User: The target is a DUF4351 domain-containing protein from Cyanobacteriota: MNLSQAYQQWEETTKQQARLEERREVVENLLKVRFGSVDEELSRVIDSLLQLQPEEFTPLCFQLTREELLARFATN

The starting binder is a nanobody: QVQLQESGGGLVQAGGSLRLSCAASGRSISNYRVGWYRQAPGKERELVATISNGLNTVYADSVRGRFTIARDNAKNTVYLQMNSLNPEDTAVYYCNAWDEKKPWLLDEDYWGQGTQVTVSS

Computed backbone of the complex, before any changes:
Amino acid sequence: MNLSQAYQQWEETTKQQARLEERREVVENLLKVRFGSVDEELSRVIDSLLQLQPEEFTPLCFQLTREELLARFATN
Amino acid sequence: QVQLQESGGGLVQAGGSLRLSCAASGRSISNYRVGWYRQAPGKERELVATISNGLNTVYADSVRGRFTIARDNAKNTVYLQMNSLNPEDTAVYYCNAWDEKKPWLLDEDYWGQGTQVTVSS
Repeated sequence: MNLSQAYQQWEETTKQQARLEERREVVENLLKVRFGSVDEELSRVIDSLLQLQPEEFTPLCFQLTREELLARFATN
Repeated sequence: QVQLQESGGGLVQAGGSLRLSCAASGRSISNYRVGWYRQAPGKERELVATISNGLNTVYADSVRGRFTIARDNAKNTVYLQMNSLNPEDTAVYYCNAWDEKKPWLLDEDYWGQGTQVTVSS
């Protein structure tokens, strides 16, 4: 891998990390609005949700209760 | 395909107990998370309790300490022991199962037909 390729890989990795961090912030704020707060249990659910594509996790954020989210994801 | 059949519902006085059963057929439920929802008239269906193949449980706050979920994989059956029942527990209780490897596929859940629980004062 030459220096130009290394820089391009670094740039793409940095952009992807920023996208994932923004997605996390949006999901956290959405669940705070729905449930009042995000505790450590629900924070771990968010980690699992972010492994999915947005088309997969978005319905879950709107349709499931806190208990349902914990039941589906917190026991990984 | 998995088919779920609930039983054990009925009429009981407040303070009483019932044990619901969810018998599965078609295939083993050992890789599924199995649980109970309930729906009272005019209300949305709500999660009551679930149990994983690893025996990890989740309970709704309203039933915690009064209800116990258990599974018997040899009989392909899940039980809900309901103690200290009160009229607010009156509902149709539905058995539900989903593949633990695909928890995001909400439209692939299996559902039973429901069993009525009525708690009189």

Where do they meet?

Advisor: On a mostly helical target patch comprising L52, E56, L60, Q63, L64 and the stretch from E67 to N76. Numbering is sequential along each chain, with no antibody scheme. All structures and binding effects here are computed, not measured.

User: In the binder's CDR2, T50 grazes target A71 and N56 rests on target T75. Is the T50S, N56D candidate predicted to bind worse than the starting design?

Advisor: Yes, far worse, with no reliable pose. It loses a methyl group and gains a negative charge, and either could be responsible.

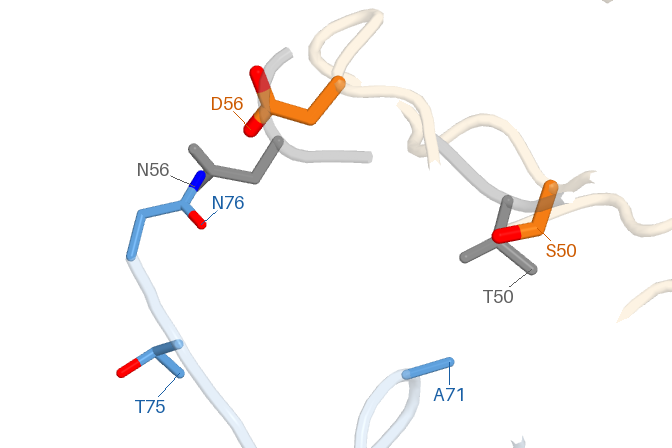
Binder edits T50S and N56D near target A71, T75 and N76, with old side chains gray, new ones orange and target residues blue. The close-ups each come from a single predicted structure, whose polar contacts are dashed; the text goes by what most predictions agree on, which may be fewer bonds.

User: Binder L106, in CDR3, lies against target L60, L64 and R72. Does L106N raise, lower or preserve predicted binding?

Advisor: It lowers it sharply, leaving no dependable pose. Polar asparagine probably suits the two target leucines poorly.

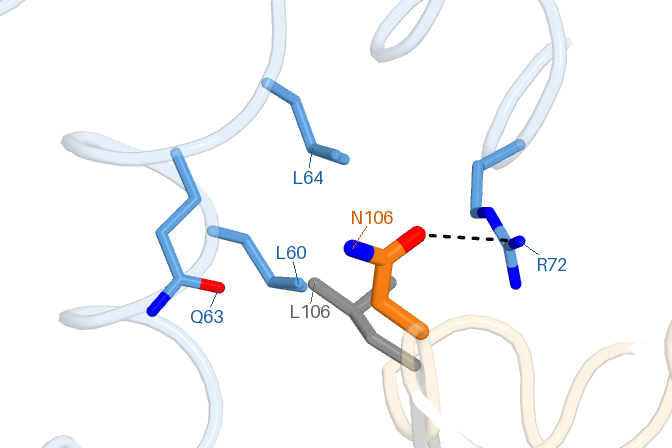
Binder L106N with target L60, Q63, L64 and R72.

User: Binder D109, also in CDR3, forms a salt bridge with target R72. Is D109V bad news for predicted binding?

Advisor: Yes, very bad, and the binder cannot be placed with confidence. Valine cannot pair with arginine's charge, so the bridge likely helps anchor the loop.

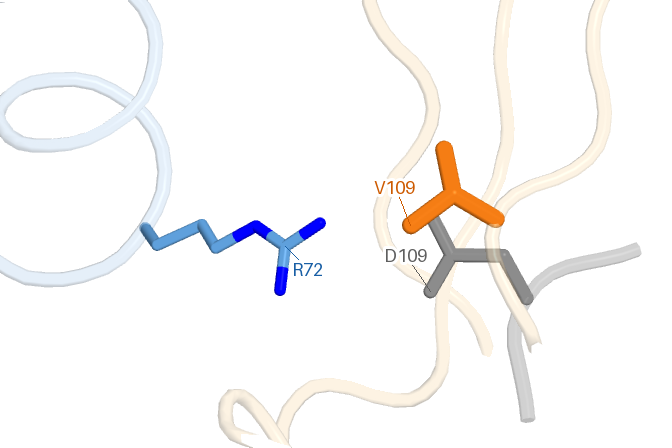
Binder D109V with target R72.

User: Binder P103, in CDR3, touches target R72 and F73, and its backbone hydrogen-bonds to R72. Up, down or flat for P103F?

Advisor: Down, in the prediction. F103 keeps those contacts, and binder R33, S52 and N53 gain hydrogen bonds to target A74 or N76. However, binder R33 and W98 stop packing against target A71. Replacing the rigid proline may shift how the binder sits.

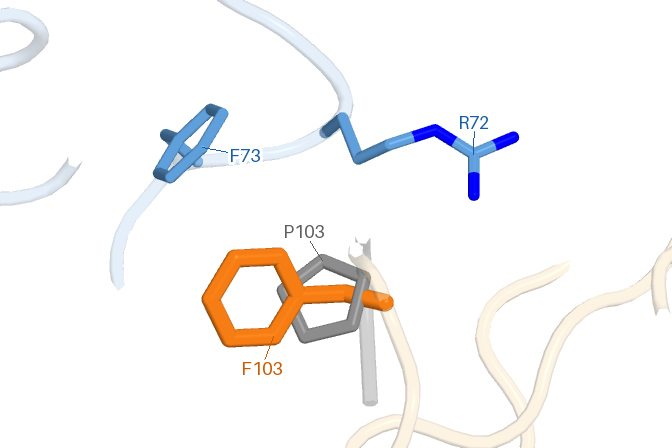
Binder P103F with target R72 and F73.

User: Next door, binder W104 leans on target L52 and E56. Is P103L with W104P predicted to be worse than the incumbent, the best design so far?

Advisor: Yes, much worse, without a trustworthy pose. Moving the proline and removing a large ring could each disrupt CDR3.

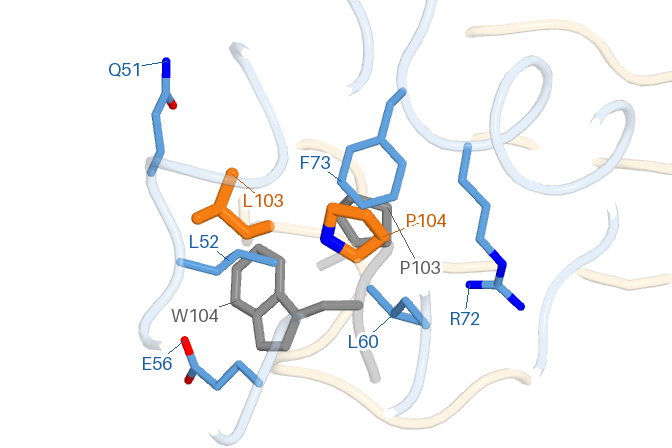
Binder P103L and W104P with target L52, E56, R72 and F73.

User: Binder R33, in CDR1, packs against target A71 and hydrogen-bonds to its backbone and to target T75. Does R33W raise, lower or preserve predicted binding?

Advisor: It lowers it. W33 touches target A71 and R72 without either hydrogen bond. Binder W104 gains target L60, but binder W98 loses target A71 and binder P103 stops packing on target R72. The bulky ring may crowd its neighbors.

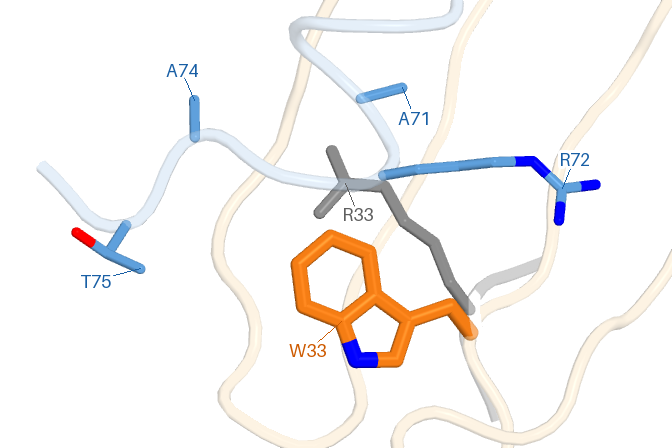
Binder R33W with target A71, R72, A74 and T75.

User: Is R33I, replacing that same hydrogen-bonding arginine, bad news for predicted binding?

Advisor: No, it's good news, and this candidate becomes the incumbent. I33 only brushes target A71, while binder V58 gains contact with target L70. The arginine's hydrogen bonds appear dispensable, and a compact side chain may let the surfaces settle together.

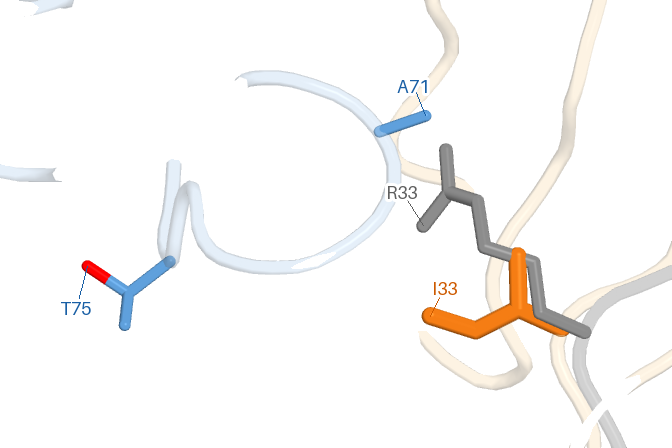
Binder R33I with target A71 and T75.

User: Binder W98, in CDR3, covers target A71 and R72. With I33 carried forward, is W98Y up, down or flat?

Advisor: Down, as modelled. Y98 keeps target R72 and hydrogen-bonds to the backbone of target A71. Binder L106 gains target Q63, but binder V58 loses target L70. The new bond apparently cannot make up for the altered packing.

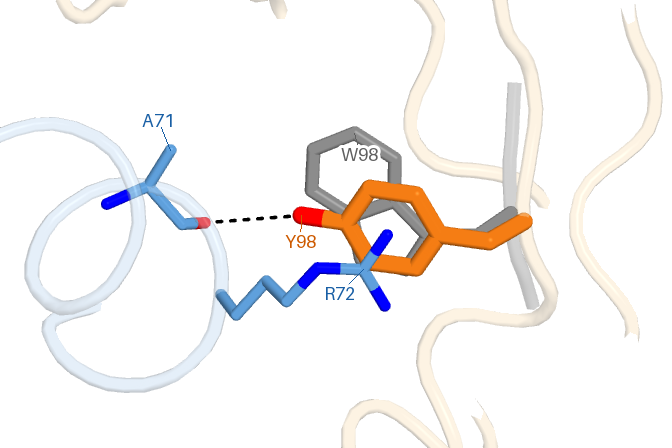
Binder W98Y with target A71 and R72.

User: Binder I33 skims target A71, and binder W98 meets target A71 and R72. Is I33W with W98F predicted to be worse than the incumbent?

Advisor: Yes, worse. W33 packs against target A71, F98 keeps only target R72, and binder T50 and V58 lose target A71 and L70, respectively. Tryptophan may again be too bulky at 33, though the edits' effects cannot be separated.

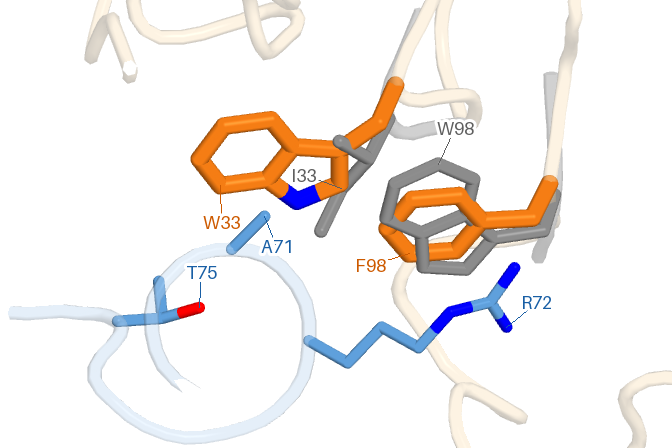
Binder I33W and W98F with target A71, R72 and T75.

User: Binder N56 now just grazes target T75 and N76, while binder L106 meets target L60, L64 and R72. Does N56L with L106F raise, lower or preserve predicted binding?

Advisor: It lowers it greatly, and no convincing pose emerges. The ring may not fit where leucine does, but N56L could also contribute.

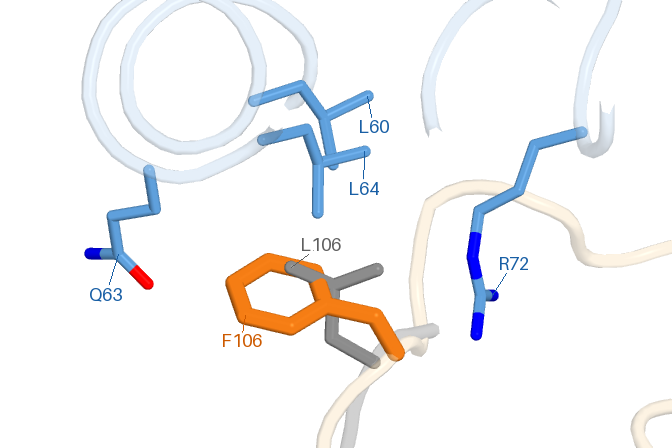
Binder L106F with target L60, Q63, L64 and R72.

User: Binder L105, in CDR3, has only a glancing contact with target R72. Is L105F with N56V, beside target T75 and N76, bad news for predicted binding?

Advisor: Yes, very bad, with no reliable pose. Such marginal contacts don't explain so large a drop.

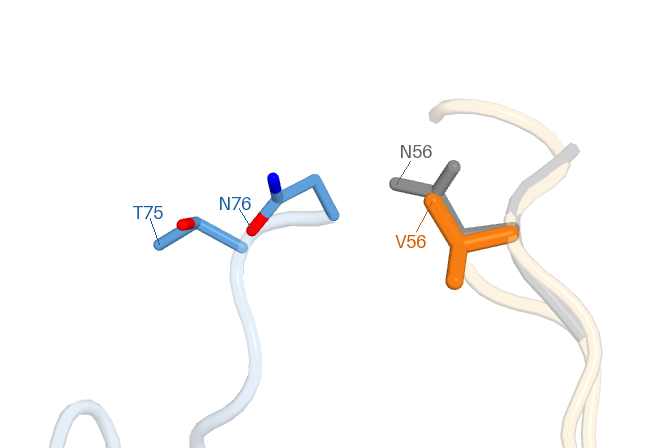
Binder N56V, laid onto the earlier design's pose, with target T75 and N76.

User: Binder P103 sits on target R72 and F73, and binder L106 on target L60, L64 and R72. Up, down or flat for P103R with L106I?

Advisor: Far down, by prediction. R103 keeps proline's contacts and adds a hydrogen bond to the backbone of target R72. I106 touches target P59, L60, Q63 and L64 but leaves R72, and binder V58 loses target E67. Changed loop shape or a positive charge beside target R72 might be responsible.

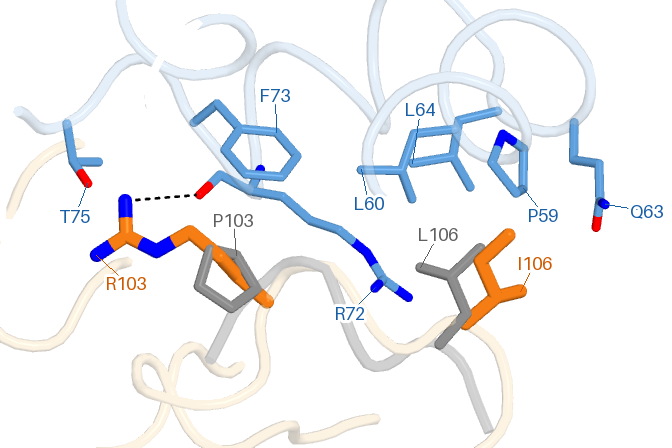
Binder P103R and L106I with target P59, L60, Q63, L64, R72 and F73.

User: Binder V58, in CDR2, contacts target E67, L70 and A71, and binder W104 contacts target L52 and E56. Is V58I with W104Y predicted to be worse than the incumbent?

Advisor: Yes, far worse. I58 loses only target E67, and Y104 keeps both partners. The smaller ring may cover less surface, but the contacts hardly account for the size of the drop.

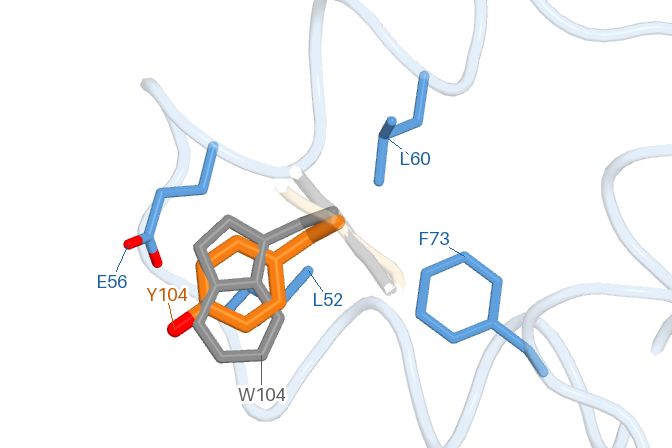
Binder W104Y with target L52, E56, L60 and F73.

User: Binder W104 and L106 together cover target L52, E56, L60, L64 and R72. Does W104H with L106Y raise, lower or preserve predicted binding?

Advisor: It lowers it steeply, leaving the pose uncertain. Both edits bring polar groups and new shapes to a leucine-rich surface, which plausibly spoils the fit.

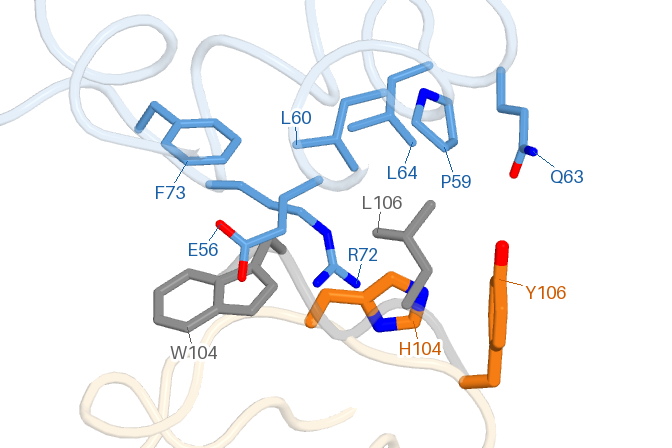
Binder W104H and L106Y, laid onto the earlier design's pose, with target E56, L60, L64, R72 and F73.

User: Binder I33 lightly touches target A71. Is I33L bad news for predicted binding?

Advisor: Yes, it's bad news. L33 touches target A71 just as lightly, and binder V58 loses target E67. Since these side chains are isomers, isoleucine's branching near the backbone probably matters.

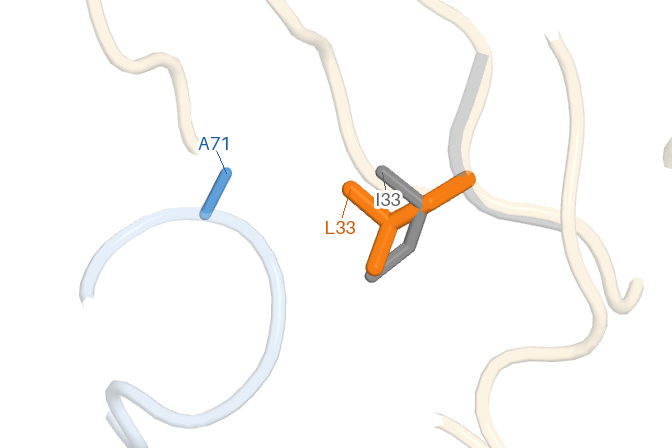
Binder I33L with target A71.

User: Up, down or flat for P103E with L106Q, replacing the binder's proline on target R72 and F73 and its leucine on target L60, L64 and R72?

Advisor: Well down in the prediction, with no credible pose. Glutamate might attract target R72, but losing proline's rigidity or leucine's hydrophobic packing could outweigh that.

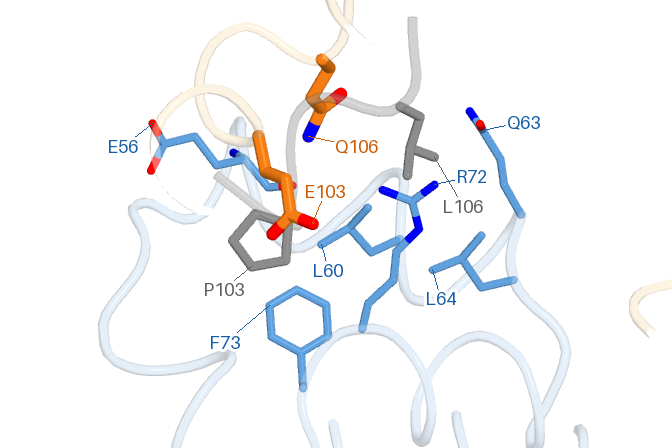
Binder P103E and L106Q, laid onto the earlier design's pose, with target L60, L64, R72 and F73.

User: Binder E100, in CDR3, has no consistent contact with the target. Is E100Q predicted to be worse than the incumbent?

Advisor: No, they're comparable, so the incumbent stays. Q100 hydrogen-bonds to target T75, and binder N56 to the backbone of target A74. These bonds may do little more than replace bonds to water.

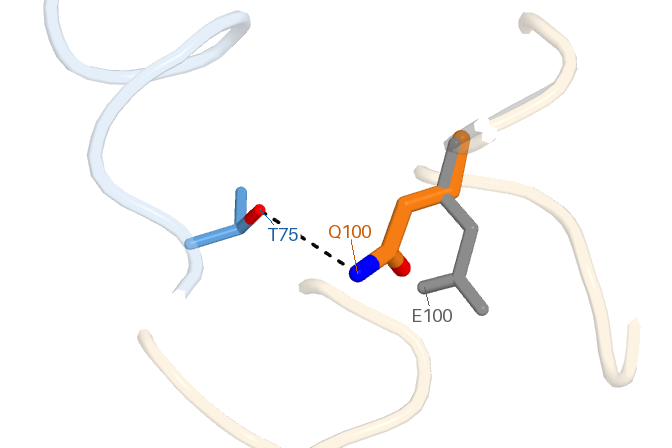
Binder E100Q with target T75.

User: Binder W98 still covers target A71 and R72, and binder E100 has no steady partner. Does W98I with E100Q raise, lower or preserve predicted binding?

Advisor: It raises it, and both edits are kept. I98 retains target R72, Q100 hydrogen-bonds to and packs against target T75, and binder I33 now reaches both. Removing the large ring may allow a closer fit. Since E100Q alone is neutral, W98I appears to make the difference, though it may need Q100.

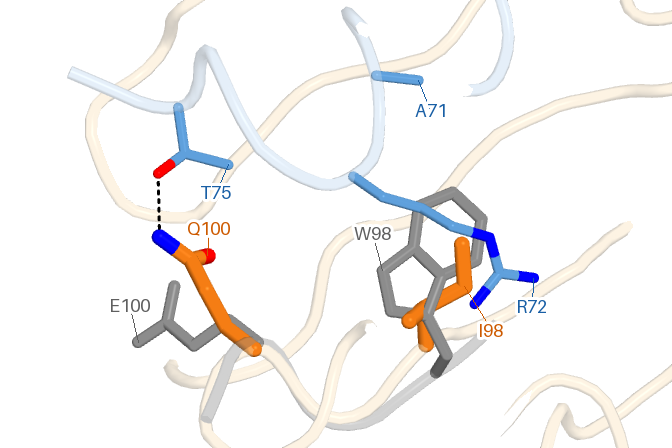
Binder W98I and E100Q with target A71, R72 and T75.

User: Which design is best overall?

Advisor: The one carrying R33I, W98I and E100Q: QVQLQESGGGLVQAGGSLRLSCAASGRSISNYIVGWYRQAPGKERELVATISNGLNTVYADSVRGRFTIARDNAKNTVYLQMNSLNPEDTAVYYCNAIDQKKPWLLDEDYWGQGTQVTVSS

It is predicted to bind better than the starting design, with moderate confidence in the interface.

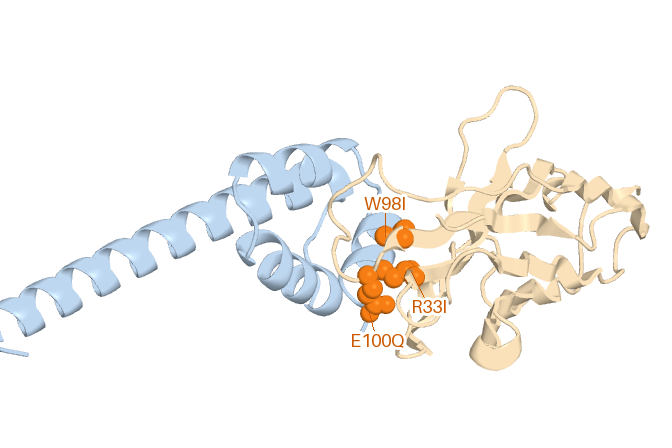
The final complex, with the target pale blue, the binder pale orange and the side chains that differ from the start as orange spheres.

User: What does this target want from a binder?

Advisor: The predictions favor surrounding target R72, with the binder's acidic D109 pairing with its charge, rigid P103 bonding to it through the backbone, and isoleucines at 33 and 98 packing against it. Target L52, L60 and L64 suit the binder's hydrophobic W104 and L106, although W104 is only ever changed alongside another residue.

Around these, binder Y37 and L47 meet target E68, binder T50 and V58 cover target A71, and the polar binder residues S52, N56 and Q100 hydrogen-bond to target A74 or T75.

The predictions argue against tryptophan or leucine at binder position 33, tyrosine at 98, a polar residue at 106, and giving up P103 or D109. On this target, they favor well-fitting side chains over extra hydrogen bonds.